Engineer: The target is the universal stress protein UspA from Halobacteria, possibly only one domain of it, and the binder is a nanobody. Residue numbers simply count along each chain, so they are not a standard antibody scheme.

Target sequence: MKFLVAVDGSEESENALAYAADIADAMDGSITIVYAADPTVRDEGGDEPNVSLWDADRRLTLESVADVEQRGLDLLEDAADFAAELGQDVEVELLYGDPVTEISDYADEKGFDAIFVGHRGRSERTDAMVGSVAKSIVERATIPVTVVR

Starting nanobody: EVQLVESGGGLVRAGGSLRLSCAASLRSLRTVILLRGWFRQDPGKEREFVAAIKRKDDSTSYPDSVKGRFTISKDNARNAVYLQMNNLKPEDTAVYYCAVSSSISLKVSSFNYWGQGTQVTVSS

Co-folded model of the target and the binder:
Amino acid sequence: MKFLVAVDGSEESENALAYAADIADAMDGSITIVYAADPTVRDEGGDEPNVSLWDADRRLTLESVADVEQRGLDLLEDAADFAAELGQDVEVELLYGDPVTEISDYADEKGFDAIFVGHRGRSERTDAMVGSVAKSIVERATIPVTVVR
Amino acid sequence: EVQLVESGGGLVRAGGSLRLSCAASLRSLRTVILLRGWFRQDPGKEREFVAAIKRKDDSTSYPDSVKGRFTISKDNARNAVYLQMNNLKPEDTAVYYCAVSSSISLKVSSFNYWGQGTQVTVSS
């Protein structure tokens, strides 16, 4: 079985990775870790996502995009190191765009059997039971999604 | 998506040195590379791990058979990786392959892209 684990550097996403690692070990499954680098920043309130990482409706500079990419790669490599401590040799992938769309579409395109996500992301409010990204992935995905508390 | 080209192989006497180079070109995509490495292969045998270097912290790995004699390094500006091979022995004779991986695993099956290989021959 092929498991896709979405990470964002939060403790919740690390919990999702640890859980997926336990299942993969028991089932001889494989894990791919994914991070979606979203150059857009949604404003507070979330109904109209028209604020971006782009400077005041402008595209990011090449250096800013490179910085986002390198931070994403650092995050993925740290997650791979963590998985290795848990006995899992994992592959990683960096996606660009909206996490909900990119993670769901990647899982379908590459034929994954399940998606694992933390119940909240790094940027989400702490008082919500399940974050909007996790909810939306559950709604969009065509394969089983495990939301890990 | 990644094309790898090795150079620097050749014939050398035992005790000598060679420096292998591997140039990488990205054809069209943002291929994630966490690990760059070298493997070697005798005819009819499996590829044997020789050296690897990680993207983030430049940490290196070697099997005992080459540790202390071989050094892997990289040049990010040239998109290149190198293998300095010192105190060469006849048993180091092999085809040497450059490889890259989107994982940190040292298993040969974890490497996604491979060069064509360069022959190293160590005469006694």

How does the starting design sit?

Analyst: It is modelled against an acidic helix (D74, E77, D78 and D81), the neighbouring strand (E91 to L94) and the loop at D89. From CDR1, V32 and L34 rest on L73, E77 and the strand. From CDR2, K54, R55 and K56 pair with the helix acids, while D57 sits uncomfortably near E77, acid against acid. In CDR3, S102 bonds backbone to backbone with V92, I104 covers A80 and D81, and S105 and K107 reach D89. Everything here is computed, not measured: each effect reflects how a structure prediction model rates the interface.

Engineer: The starting design is the first reference. Take V32T, in CDR1. Would the binder become poorer?

Analyst: No, a better one is predicted, so V32T is carried forward. V32 makes greasy contact with L73, V92, E93 and L94. T32 keeps V92 and E93 and adds a side-chain hydrogen bond to the backbone of L94, while S105 loses its hydrogen bond to D89. A plausible reason is that a small polar side chain can use the strand's backbone as well as its surface.

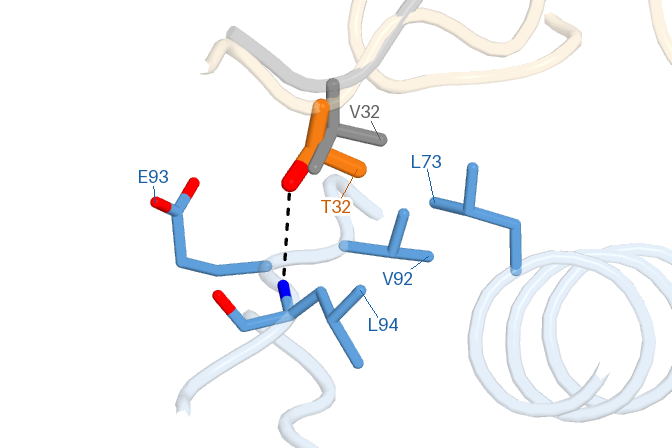
V32T, with the old side chain in gray, the new one in orange and target residues L73, V92, E93 and L94 in blue. Here and below, any dashes link polar atoms that lie close in one sampled model; the text goes by what most predictions agree on, which may be fewer bonds.

Engineer: On that new reference, S105R in CDR3. Does it damage binding?

Analyst: It does; binding is predicted to suffer badly, and the reference stays. S105 lies against D89. R105 keeps that contact and even gains a salt bridge with D89, so the contacts don't explain the loss. Arginine's much greater size may be the problem, but that is only an inference.

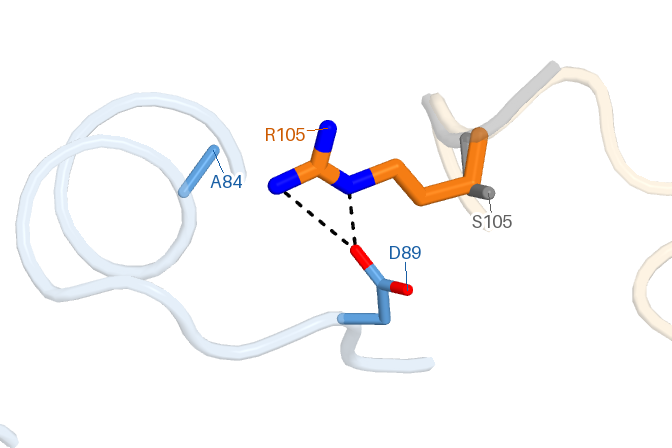
S105R, drawn with target residues A84 and D89.

Engineer: S110L, also in CDR3. Does it leave affinity intact?

Analyst: No, affinity is predicted to increase, and S110L joins the reference. S110 has no lasting contact with the target. L110 lies against D89 and E91, and K107 now rests on D89 as well as pairing with it. The likely gain is contact area from a larger, nonpolar side chain where serine offered almost nothing.

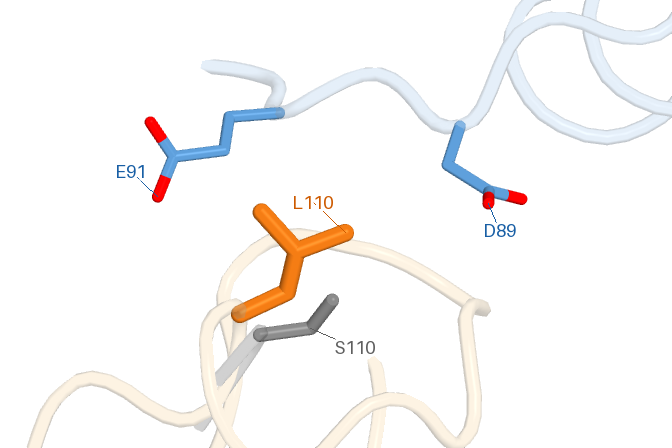
S110L, drawn with target residues D89 and E91.

Engineer: Now a double variant, L34F+K54Q, one swap in CDR1 and one in CDR2. What happens to binding?

Analyst: It probably deteriorates sharply, so neither swap is kept. In the reference, L34 nestles against E77 and V92, and K54 forms a salt bridge with D81. In the variant, the model cannot place either new side chain with confidence. F34 is bulkier and Q54 has no charge to offer D81; either could hurt, and this pair cannot say which does.

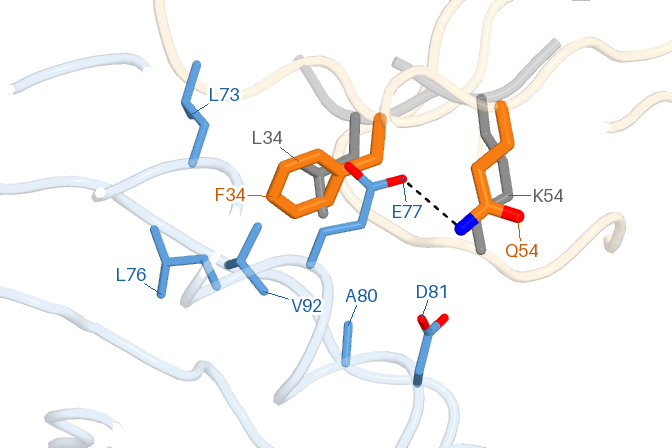
L34F+K54Q, drawn with target residues L73, L76, E77, A80, D81 and V92.

Engineer: Another pair on the same reference: K54R+S102N, in CDR2 and CDR3. Does it leave binding intact?

Analyst: Yes, and it is predicted to improve it, so both swaps are carried forward. K54 pairs with D81 alone; R54 pairs with both D81 and E77. S102 offers only its backbone bond to V92. N102 keeps that, touches E91, and adds side-chain hydrogen bonds to E93 and to the backbone of V92. The strained approach of D57 to E77 also disappears. More charge pairing and more hydrogen bonding both fit the gain, but the swaps came together, so their shares are unknown.

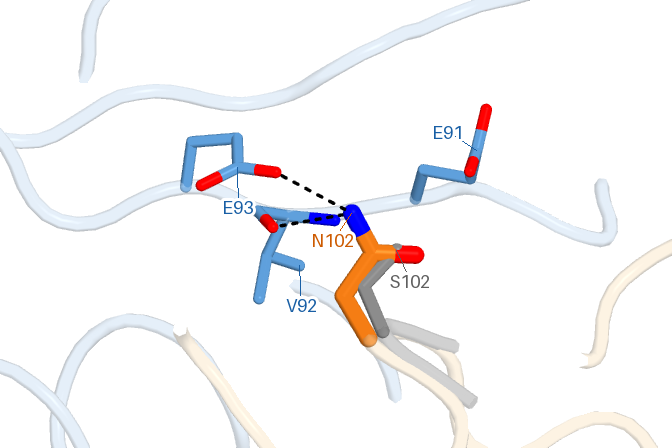
S102N, drawn with target residues E91, V92 and E93.

Engineer: The reference now carries V32T, S110L, K54R and S102N. Suppose S105A is added. Is the binder poorer?

Analyst: No, it is predicted to be about as good as before, and the reference is unchanged. Both S105 and A105 lie against D89. Elsewhere, K56 gains a salt bridge with D81 but loses its contact with D74, and S103 gains a hydrogen bond to the backbone of V90. Serine's hydroxyl makes no hydrogen bond to the target in this reference, which may be why it can go.

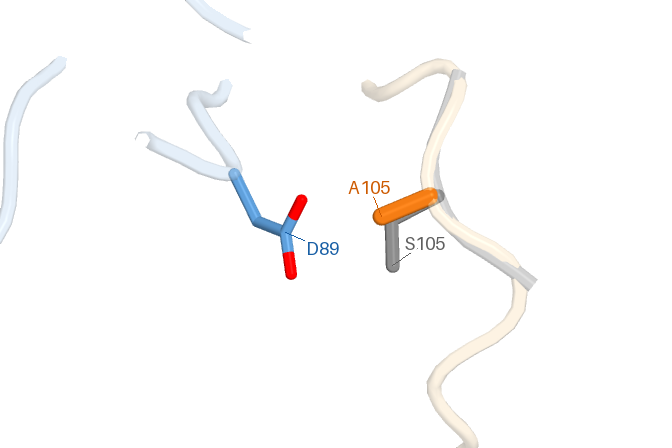
S105A, drawn with target residue D89.

Engineer: T32V puts the original valine back in CDR1. Does that damage binding now?

Analyst: It doesn't; binding is predicted to be stable, though there is no gain to carry forward. T32 in this reference bonds to E93 and to the backbone of L94. V32 gives up both bonds but rests on L73, E93 and L94. Greasy contact may roughly repay the lost hydrogen bonds. Threonine's earlier advantage therefore seems to depend on the rest of the design.

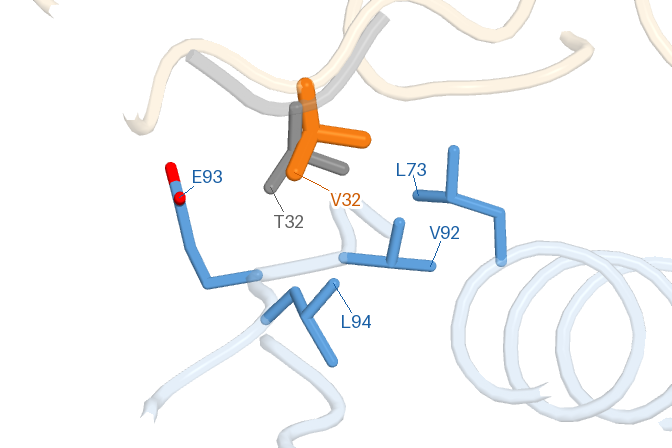
T32V, drawn with target residues L73, V92, E93 and L94.

Engineer: T32K, at the same position, brings a positive charge near E93. Does affinity stay intact?

Analyst: No, affinity is predicted to drop, so T32 stays. K32 does form a salt bridge with E93, but threonine's contacts with V92 and its bond to the L94 backbone are gone. N102 also loses its hydrogen bond to E93, and R30 its contact with Y96. One new charge pair apparently doesn't repay what a long, charged side chain displaces here.

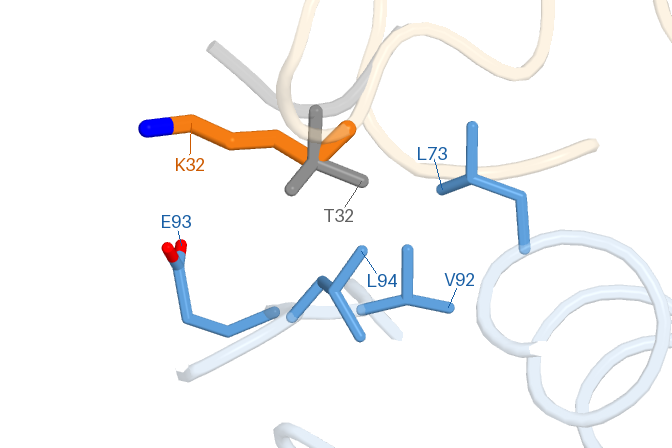
T32K, drawn with target residues L73, V92, E93 and L94.

Engineer: L110Y in CDR3 trades leucine for an aromatic ring with a hydroxyl. What happens to binding?

Analyst: It probably stays level, and the reference keeps L110. L110 rests on E91. Y110 spreads over D89, V90 and E91 and bonds to the backbone of D89, while K107 loses its packing against D89. Both side chains are large enough to cover this edge, which may be why they come out alike; the extra contacts bring no predicted gain.

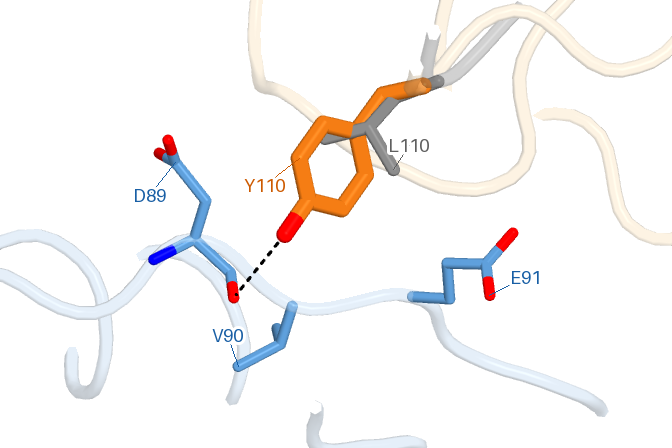
L110Y, drawn with target residues D89, V90 and E91.

Engineer: R55I, in the middle of CDR2. Does it leave binding intact?

Analyst: No, it is predicted to impair binding, and R55 stays. R55 is the busiest side chain in the reference: salt bridges with D74 and E77, and hydrogen bonds to Q70 and the backbone of L73. I55 has no lasting contact with the target, and K56 loses its backbone bond to E77. An uncharged side chain can't answer the acids on this helix, which likely accounts for the loss.

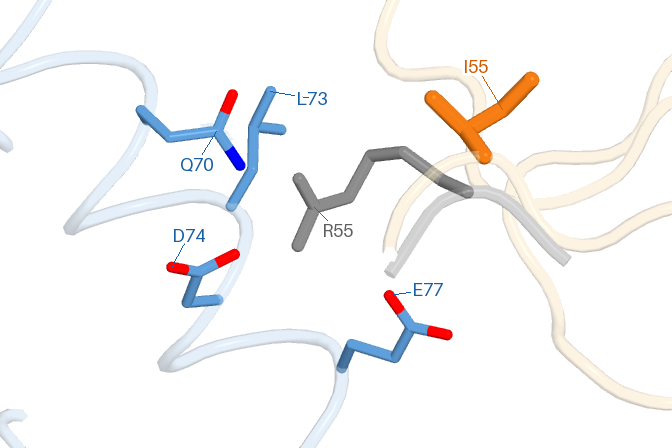
R55I, drawn with target residues Q70, L73, D74 and E77.

Engineer: K56R, next door, keeps the positive charge. Suppose it were present: a poorer binder?

Analyst: No, about as good as before by prediction, so K56 remains. K56 pairs with D78, and its backbone bonds to E77. R56 pairs with both D74 and D78 but loses that backbone bond, and neighbouring R55 gives up some of its own contacts with L73 and D74. The charge is preserved, and the two arginines may simply be sharing the same acids.

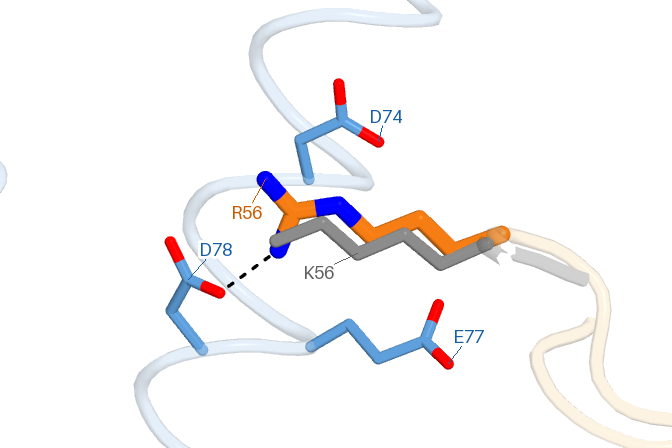
K56R, drawn with target residues D74, E77 and D78.

Engineer: R30P+R55A, a pair across CDR1 and CDR2. Does it damage binding?

Analyst: It does; binding is predicted to suffer, and the reference stands. R30 rests on Y96, and P30 has no lasting contact. R55's salt bridges and hydrogen bonds vanish, leaving A55 with only a faint touch on E77. Losing the charge at 55 is a likely contributor, since R55I alone is also predicted to be worse, but this pair doesn't separate out the effect of proline.

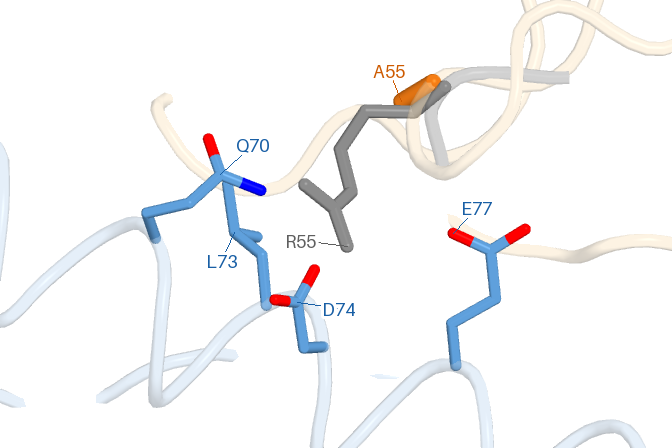
R55A, drawn with target residues Q70, L73, D74 and E77.

Engineer: I104T, in CDR3, shrinks a greasy side chain and makes it polar. Is affinity intact?

Analyst: Yes, the prediction leaves affinity intact, with no reason to replace I104. I104 covers A80 and D81. T104 makes only light contact with E77, A80, D81 and V90. Perhaps the mixed surface here, part alanine and part acid, suits either side chain.

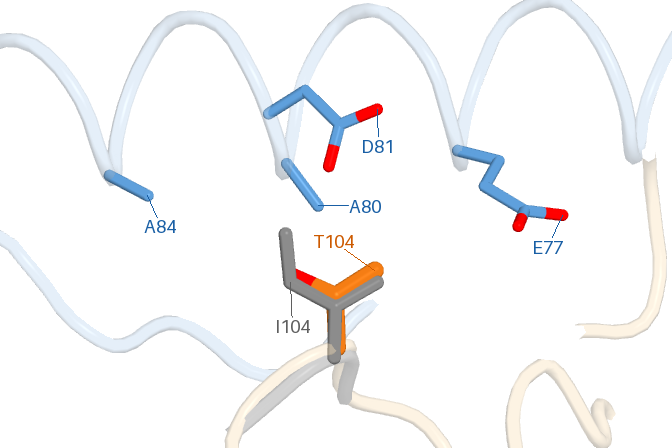
I104T, drawn with target residues E77, A80, D81 and A84.

Engineer: R30G, in CDR1, removes a whole side chain. What happens to binding?

Analyst: It probably stays level, and the reference doesn't change. R30 lies on Y96; G30 merely brushes E93, and K56 loses its contact with D74. R30 makes no salt bridge with the target, so it may have little to lose. That doesn't clear proline, which could affect the loop in ways glycine doesn't.

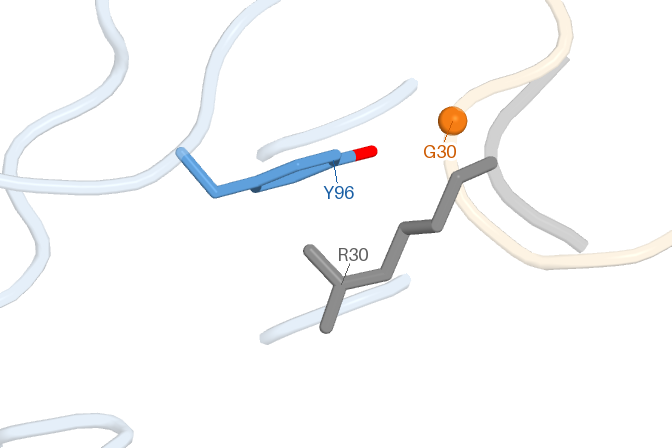
R30G, drawn with target residue Y96.

Engineer: S103A, in CDR3, takes off a hydroxyl. Does it leave binding intact?

Analyst: Yes, essentially untouched, according to the prediction, so S103 stays. Serine and alanine both graze V90 and E91, and K56 again loses its contact with D74. The hydroxyl has no hydrogen bond to the target in the reference, so removing it probably costs little.

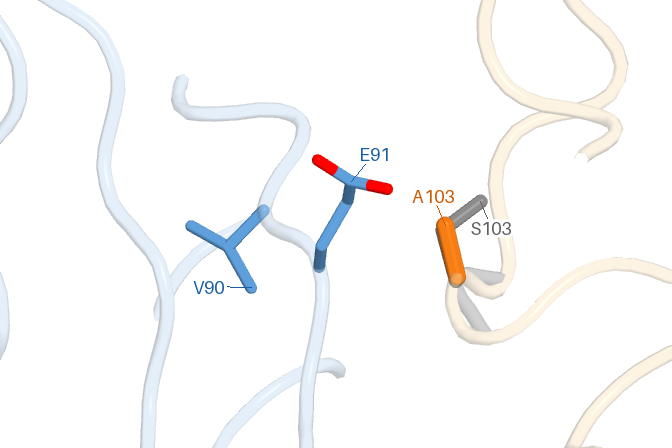
S103A, drawn with target residues V90 and E91.

Engineer: T32L+L110Q, one swap in CDR1 and one in CDR3. A poorer binder?

Analyst: Yes, a far poorer one is predicted, and neither swap is kept. L32 rests on L73, V92 and E93 but loses threonine's hydrogen bonds to E93 and the L94 backbone. Q110 only grazes D89, V90 and E91. R55 also loses contacts with L73 and D74. None of this clearly explains so large a drop. Valine is tolerated at 32, so losing threonine's bonds isn't enough by itself, and the pair can't show which swap does the harm.

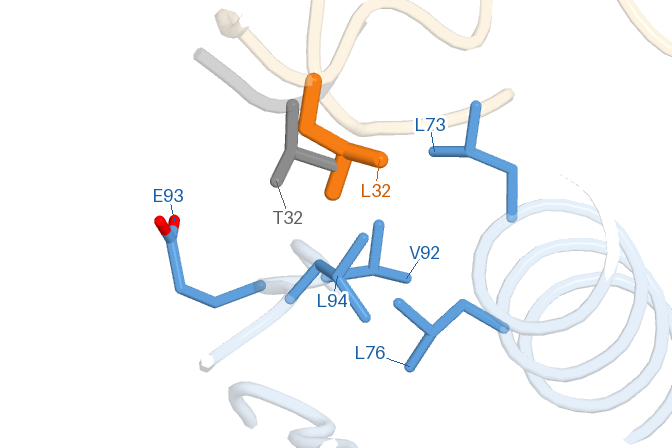
T32L, drawn with target residues L73, L76, V92, E93 and L94.

Engineer: So which design comes out on top, and what does it teach?

Analyst: The best is the reference with V32T, S110L, K54R and S102N, predicted to be far better than the start.

Final nanobody: EVQLVESGGGLVRAGGSLRLSCAASLRSLRTTILLRGWFRQDPGKEREFVAAIRRKDDSTSYPDSVKGRFTISKDNARNAVYLQMNNLKPEDTAVYYCAVSNSISLKVSLFNYWGQGTQVTVSS

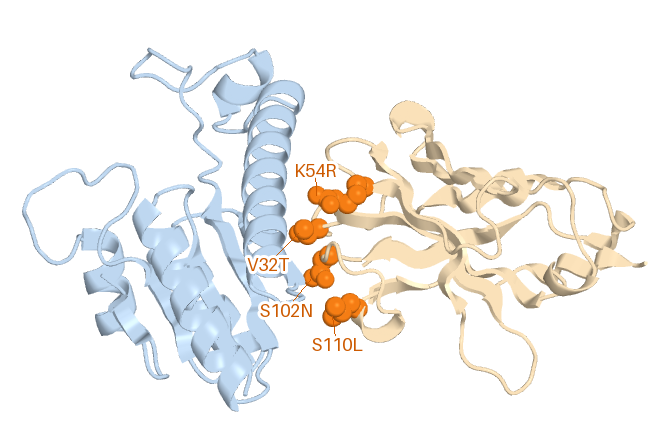
The whole final complex, with the target in pale blue, the binder in pale orange and the side chains that differ from the start as orange spheres.

Engineer: What does this target want from a binder?

Analyst: Above all, the predictions favor positive charge facing the acidic helix. Arginine at 55 has the clearest support, since isoleucine there is predicted to weaken binding. Lysine and arginine serve equally at 56. Arginine at 54 looks good, though it arrived together with N102, whose side chain suits the strand's backbone and E93.

Charge doesn't help everywhere, though. At 32, a small side chain, threonine or valine, is favored over lysine. At 105, serine or alanine is favored over arginine, despite D89 alongside. At 110, leucine or tyrosine fits; glutamine is doubtful, seen only beside T32L. L34 is best left alone, though phenylalanine was tried only with K54Q. Positions 30, 103 and 104 tolerate the single swaps tried, which makes them the freer places to vary.